# Designing a minibinder against a Nocardia y4mF-family regulator

The starting design is an 86-residue minibinder with no settled place on its target: the prediction cannot say with confidence how the two fit together. The target is a transcriptional regulator of the y4mF family from Nocardia, possibly just one domain of it. All structures and binding outcomes here are computed, with no affinity measurements behind them.

Target sequence: MPVSRTVISGFDPAALAAAMDRAGFDVSALVRRSRVGKSTIQHWLGGTRRPQIHQLAKVAEALEVKLSDLIVVAPEARMLSYYRNIRGCTQVDIATAAGLPTSTVSTIERGELLSLTDAVVTKLAAALEISEAEFRDAYRRTQDRPPGTPA

Starting design: SDSAHKSPAQKRMDLRNFLKALEESEEPKRKILHKYELIRLKNLLKDFVSKERAKAILKEVKAAKTYEEKKALIEKHLDEILKENQ

The predicted pose of the binder on its target:
Amino acid sequence: MPVSRTVISGFDPAALAAAMDRAGFDVSALVRRSRVGKSTIQHWLGGTRRPQIHQLAKVAEALEVKLSDLIVVAPEARMLSYYRNIRGCTQVDIATAAGLPTSTVSTIERGELLSLTDAVVTKLAAALEISEAEFRDAYRRTQDRPPGTPA
Amino acid sequence: SDSAHKSPAQKRMDLRNFLKALEESEEPKRKILHKYELIRLKNLLKDFVSKERAKAILKEVKAAKTYEEKKALIEKHLDEILKENQ
């Protein structure tokens, strides 16, 4: 059964183009090295489609760059999903690593809990490989995001 | 418009990043402006200028003969737009 798509926010088409330029890759070469389709890469470069994290990870690997080179978010705008995305993980991956239900991770990433237990913070911050302080700051930014802003 | 779910600052950053990538290309003797770059430019312009102005800019860029001329036109227009939207 297909799983839900895990499209990401913060992907920067210009960052992808710059990484390709520095590596000396045209689209054809990137297709061959990453095994991500030509139409997909062209839509990403045009900004007409947001990538799924697993496909972007293949492209980052092919270009020998980090996902944080392609996912460009100002530090003061980084929400919890940013820290998961730069590690190339889905919500399922993080939930498994934290020993939490995926629905709990999803609810937290939308900022929908009034408070987080210390145990949940400890588990999720460890799975995301950030400090508990960084986790709490990112959660606050998620909760405080303007209406209509994707988490 | 506001349903685009991006702040004005993020929209300006996206446009500036497009301009920076074009200006700082490490490919010497680049000969073409790619179709995906024109598509990206079109979509970025929608956040800043009227449909009519965006169409005129794209027509001018497409009509230019060389990559260097296309690049210079894009740089000129994006610098103007960024100044207008500070």

Each variant is one mutation in the binder, made on the running best and compared with it. At first, the running best is the starting design.

1. What would you expect R40Y to do to the strength of binding, if anything? It is predicted to weaken it. The mutation replaces Arg40, a flexible, positively charged residue in the binder's second helix, with a neutral aromatic one. Neither version can be placed reliably on the target, so there are no contacts to explain the drop. The starting design stays.

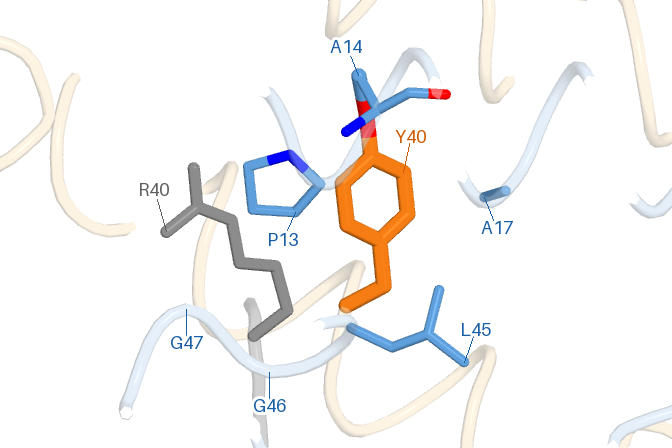
R40Y near the target's Pro13, Gly46 and Gly47, with the old side chain in gray, the new one in orange and target residues in blue. These views use one predicted model apiece and draw its polar contacts as dashes; the text goes by what most predictions agree on, which may be fewer bonds.

2. Is the Y36N variant predicted to be worse at binding the target than the running best? Yes, it is worse. Tyr36, also in the binder's second helix, gives up its broad ring for a short polar amide. The binder's position is uncertain both before and after, so no particular lost contact can be blamed. Tyr36 is kept.

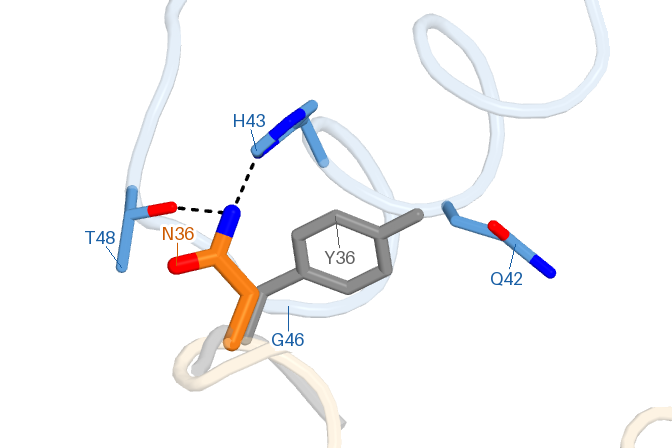
Y36N, with the old binder overlaid on the new pose, near the target's Gln42, His43, Gly46 and Thr48.

3. What's E26T likely to do to binding? Likely nothing. Glu26 lies in a binder loop and has no dependable contacts in the starting design. In the variant, Thr26 hydrogen-bonds to the target's Asp21 through both its side chain and its backbone. A hydroxyl is a more natural partner for aspartate than another acid is, but the new bonds bring no clear predicted gain, and the mutation is not carried forward.

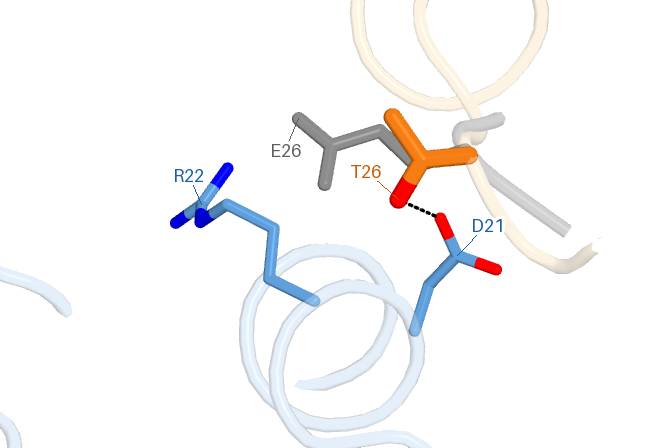
E26T beside the target's Asp21 and Arg22.

4. Does Y36Q leave predicted binding unchanged? No, binding goes down. Glutamine reaches farther than asparagine from this site in the binder's second helix, yet the binder still finds no definite placement. Both amides fall short of tyrosine, which suggests that the ring's bulk or hydrophobic surface is useful, though no contacts confirm this. The starting design remains the running best.

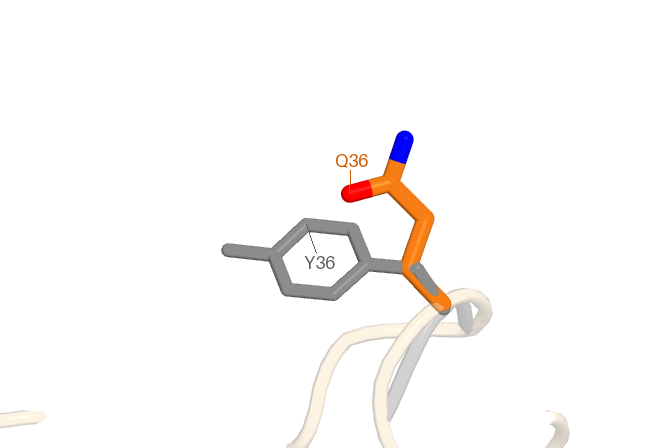
Y36Q, with the old binder overlaid on the new pose and no target residue close enough to draw.

5. How would you expect A21Y to affect the strength of binding? It is predicted to strengthen it greatly. With alanine at this position in its first helix, the binder has no clear docking site. With Tyr21 it settles, and the ring rests against the target's Ala17 and Ala18. Those small helical residues offer a shallow nonpolar surface, which a broad ring can plausibly cover where a methyl group cannot. A21Y becomes the running best.

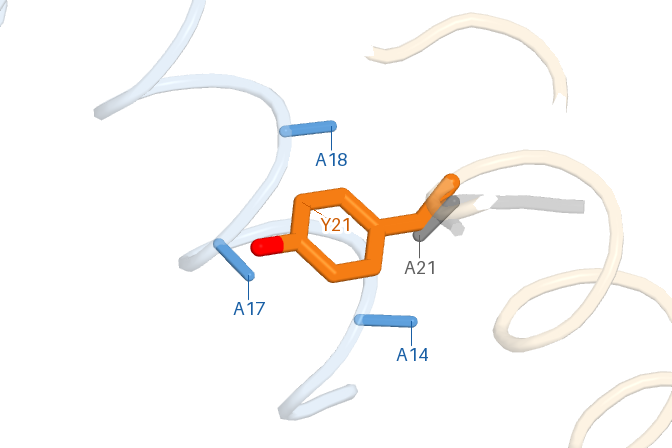
A21Y with the target's Ala14, Ala17 and Ala18.

6. Is the M13L variant expected to bind the target worse than the running best? No, it is better. Met13, in the binder's first helix, lies against Val72, Val73 and Ala74 in a target loop. Leu13 touches only Val72 and Ala74, so the gain does not come from reaching more residues. Leucine is less flexible than methionine and suits a helix, and it may fit this hydrophobic patch more snugly. The running best is now A21Y/M13L.

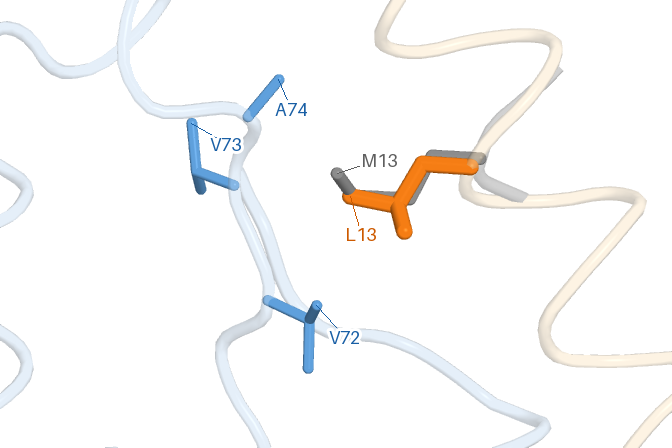
M13L beside the target's Val72, Val73 and Ala74.

7. What's L33K likely to do to binding? Likely diminish it. Neither leucine nor lysine at this binder loop position keeps in steady touch with the target, but contacts shift nearby. The binder's Lys31 gains a backbone hydrogen bond to the target's Asp21 and meets its Gly24 and Phe25, while the binder's Ser25 loses its hydrogen bond to Asp21. Leu33 may help hold the loop in shape, although the contacts alone do not account for the decline. Leu33 stays.

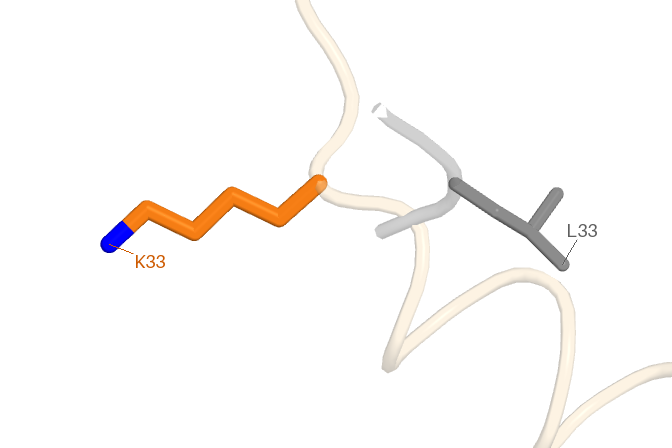
L33K, with the old binder overlaid on the new pose and no target residue within drawing range.

8. Does Q10V leave predicted binding as it is? No, binding goes down sharply. Gln10, in the binder's first helix, hydrogen-bonds to the backbone of the target's Val72 and Ala74 and leans on Val73. Valine is shorter and has no side-chain donor or acceptor, and with it the binder no longer docks convincingly. The glutamine amide appears to fasten the helix to this loop, and it is retained.

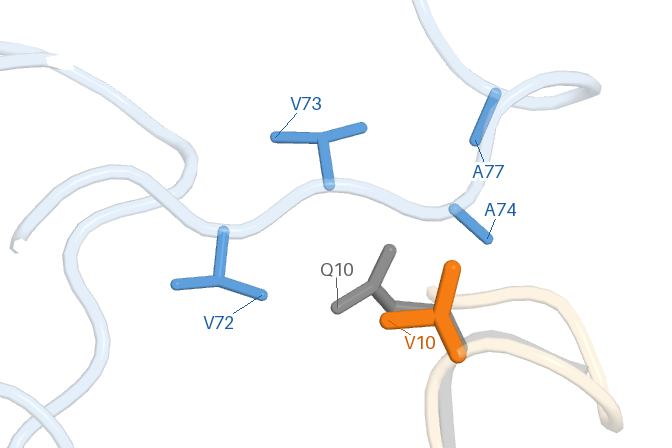
Q10V, overlaid on the earlier design's pose, with the target's Val72, Val73, Ala74 and Ala77.

9. What effect, if any, would you expect from Q10F? It probably weakens binding a great deal. Phenylalanine brings ample hydrophobic surface to the same first-helix site, but it cannot reproduce the bonds from the binder's Gln10 to the backbone of the target's Val72 and Ala74. The placement again becomes uncertain. Although the loop has nonpolar side chains, its backbone seems to need a polar partner. The running best is unchanged.

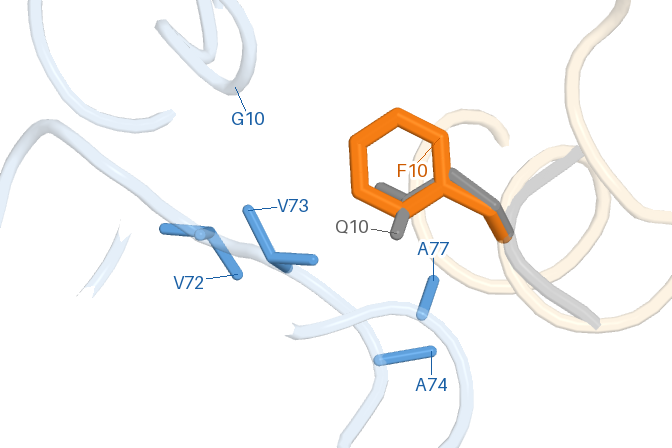
Q10F, overlaid on the earlier design's pose, near the target's Gly10, Val72, Val73 and Ala74.

10. Is the K20R variant a worse binder than the running best in the prediction? No, it is about equivalent. Lys20 is next to Tyr21 in the binder's first helix, but it has no lasting contact with the target, and neither does Arg20. Exchanging one long, positive side chain for another outside the interface would be expected to matter little. Lys20 is left in place.

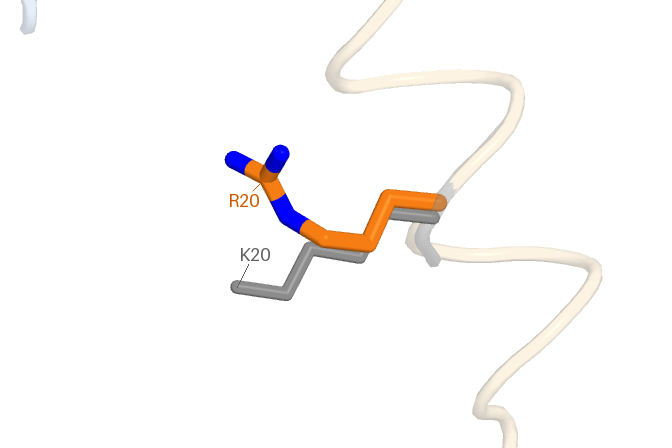
K20R, with no target residue near enough to be shown.

11. What's I39V likely to do to binding? Likely very little. Ile39, in the binder's second helix, rests on the target's Gly46, and valine keeps that contact despite being one carbon smaller. Elsewhere, the binder's Asn43 gains a hydrogen bond to the Gly46 backbone, while its Ser25 loses the one to the target's Asp21. Either branched hydrophobic residue seems adequate here, and the running best keeps Ile39.

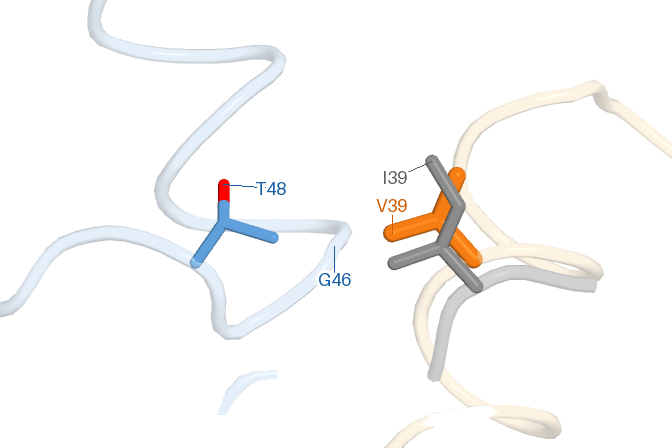
I39V with the target's Gly46 and Thr48.

12. Does A9R leave modelled binding unchanged? No, binding falls steeply. Ala9, in the binder's first helix, only grazes the target's Glu76, whereas Arg9 forms a salt bridge with it. However, the binder's Gln10 loses its hydrogen bond to the target's Val72, and its Leu13 comes away from both Val72 and Ala74. The long arginine may shift the helix off the loop, gaining a charge pair at the cost of more valuable contacts. Ala9 stays.

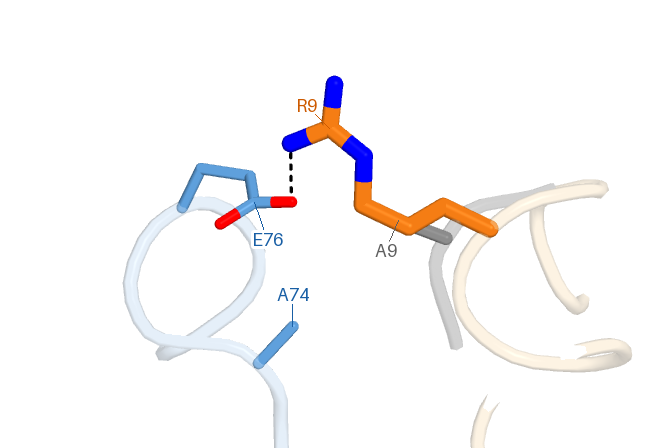
A9R beside the target's Ala74 and Glu76.

13. What would you expect Y21S to do to the strength of binding? It is predicted to weaken it severely. Serine keeps a hydroxyl at this site in the binder's first helix but removes the ring that covers the target's Ala17 and Ala18, and the binder loses its defined position. Serine and alanine are both small and both fare much worse than tyrosine, which points to the ring's reach and surface as the useful features. Tyr21 is kept.

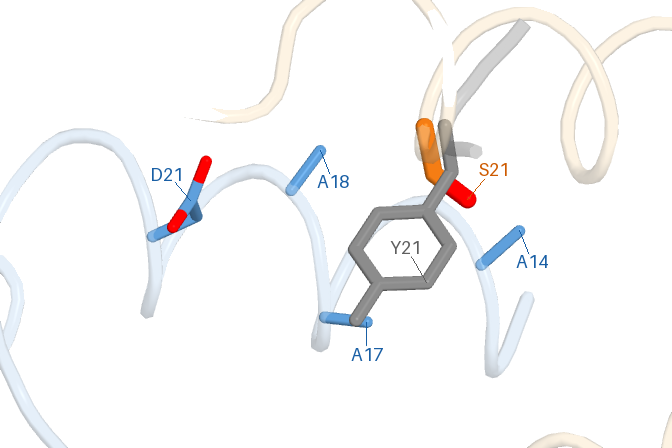
Y21S near the target's Ala14, Ala17, Ala18 and Asp21.

14. Is the L13V variant predicted to bind less well than the running best? Yes, it is worse. Leu13 reaches from the binder's first helix to the target's Val72 and Ala74, but the shorter Val13 makes no consistent contact. The binder's Gln10 also loses both hydrogen bonds to that loop's backbone. Methionine and leucine both span the gap, so length seems to matter, and good packing here may help keep Gln10 aligned. Leu13 remains.

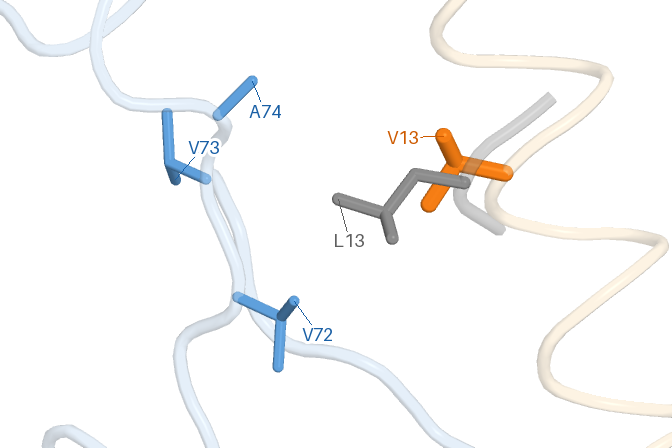
L13V with the target's Val72, Val73 and Ala74.

15. What's Q10A likely to do to binding? Likely diminish it greatly. Alanine removes the amide that links the binder's first helix to the backbone of the target's Val72 and Ala74, and no reliable docking remains. Alanine is small and favors helices, so crowding or poor helix formation is an unlikely cause. The missing hydrogen bonds best explain why alanine, valine and phenylalanine all do so poorly. Gln10 stays.

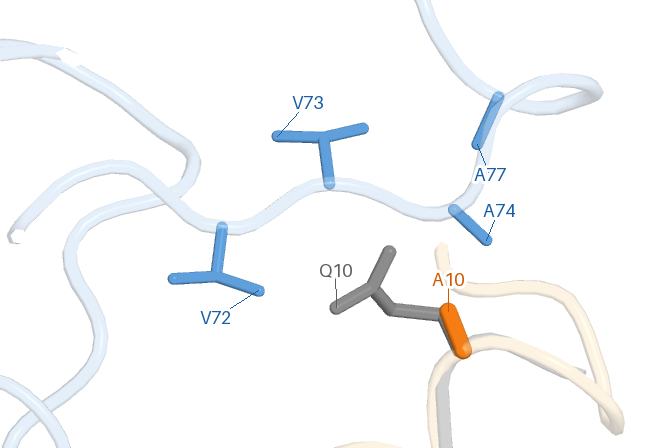
Q10A, overlaid on the earlier design's pose, beside the target's Val72, Val73, Ala74 and Ala77.

16. Does R40Y, made on the A21Y/M13L background, leave predicted binding unchanged? No, binding goes up by a wide margin. Arg40, in the binder's second helix, lies against the target's Pro13 and Gly46. Tyr40 keeps both contacts and adds Gly47, although the binder's Ser25 loses its hydrogen bond to the target's Asp21. A flat ring suits a proline and the exposed backbone of glycines. The same mutation was unfavorable in the starting design, so it may help only once the rest of the binder holds it over this surface. This variant becomes the running best.

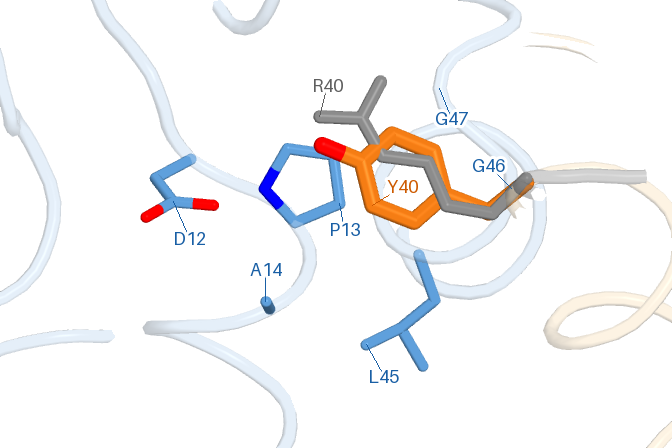
R40Y with the target's Asp12, Pro13, Ala14, Leu45, Gly46 and Gly47.

The best design overall is A21Y/M13L/R40Y. It is predicted to bind far better than the starting design, and its interface is modelled with confidence.

Final design: SDSAHKSPAQKRLDLRNFLKYLEESEEPKRKILHKYELIYLKNLLKDFVSKERAKAILKEVKAAKTYEEKKALIEKHLDEILKENQ

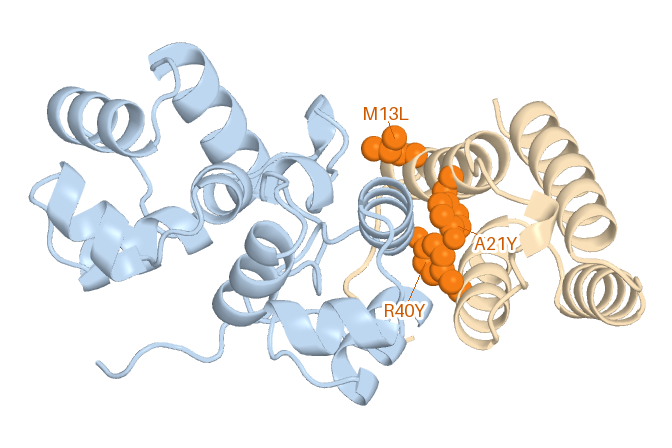
The whole final complex, with the target in pale blue, the binder in pale orange and the side chains that differ from the start as orange spheres.

What does this target want from a binder? The predictions favor a grip on three patches. At the target loop from Val72 to Ala74, they favor the binder's Gln10 for backbone hydrogen bonds and Leu13 for hydrophobic packing. Over the target's Ala17 and Ala18, they favor a broad ring, the binder's Tyr21. Against the target's Pro13, Gly46 and Gly47, they favor another, Tyr40, provided the binder is already seated. Beside it, either isoleucine or valine serves at binder position 39.

Other contacts fill out the modelled interface. The binder's Tyr36, preferred to both amides in the starting design, lies against the target's Val27 and Leu45. Among binder residues never mutated, Asn17 hydrogen-bonds to the target's Asp12, Phe18 rests on its Ala14, Lys31 forms a salt bridge with its Asp21, and Asn43 bonds to the backbone of its Gly46 and Gly47. The binder's Asp14 sits close to the like-charged Asp12 of the target, a possible liability that remains untested.

In the binder, the predictions argue against nonpolar replacements for Gln10, short side chains at positions 13 and 21, and lysine in place of Leu33. They also disfavor arginine at position 9, where a new salt bridge comes with the loss of neighboring contacts.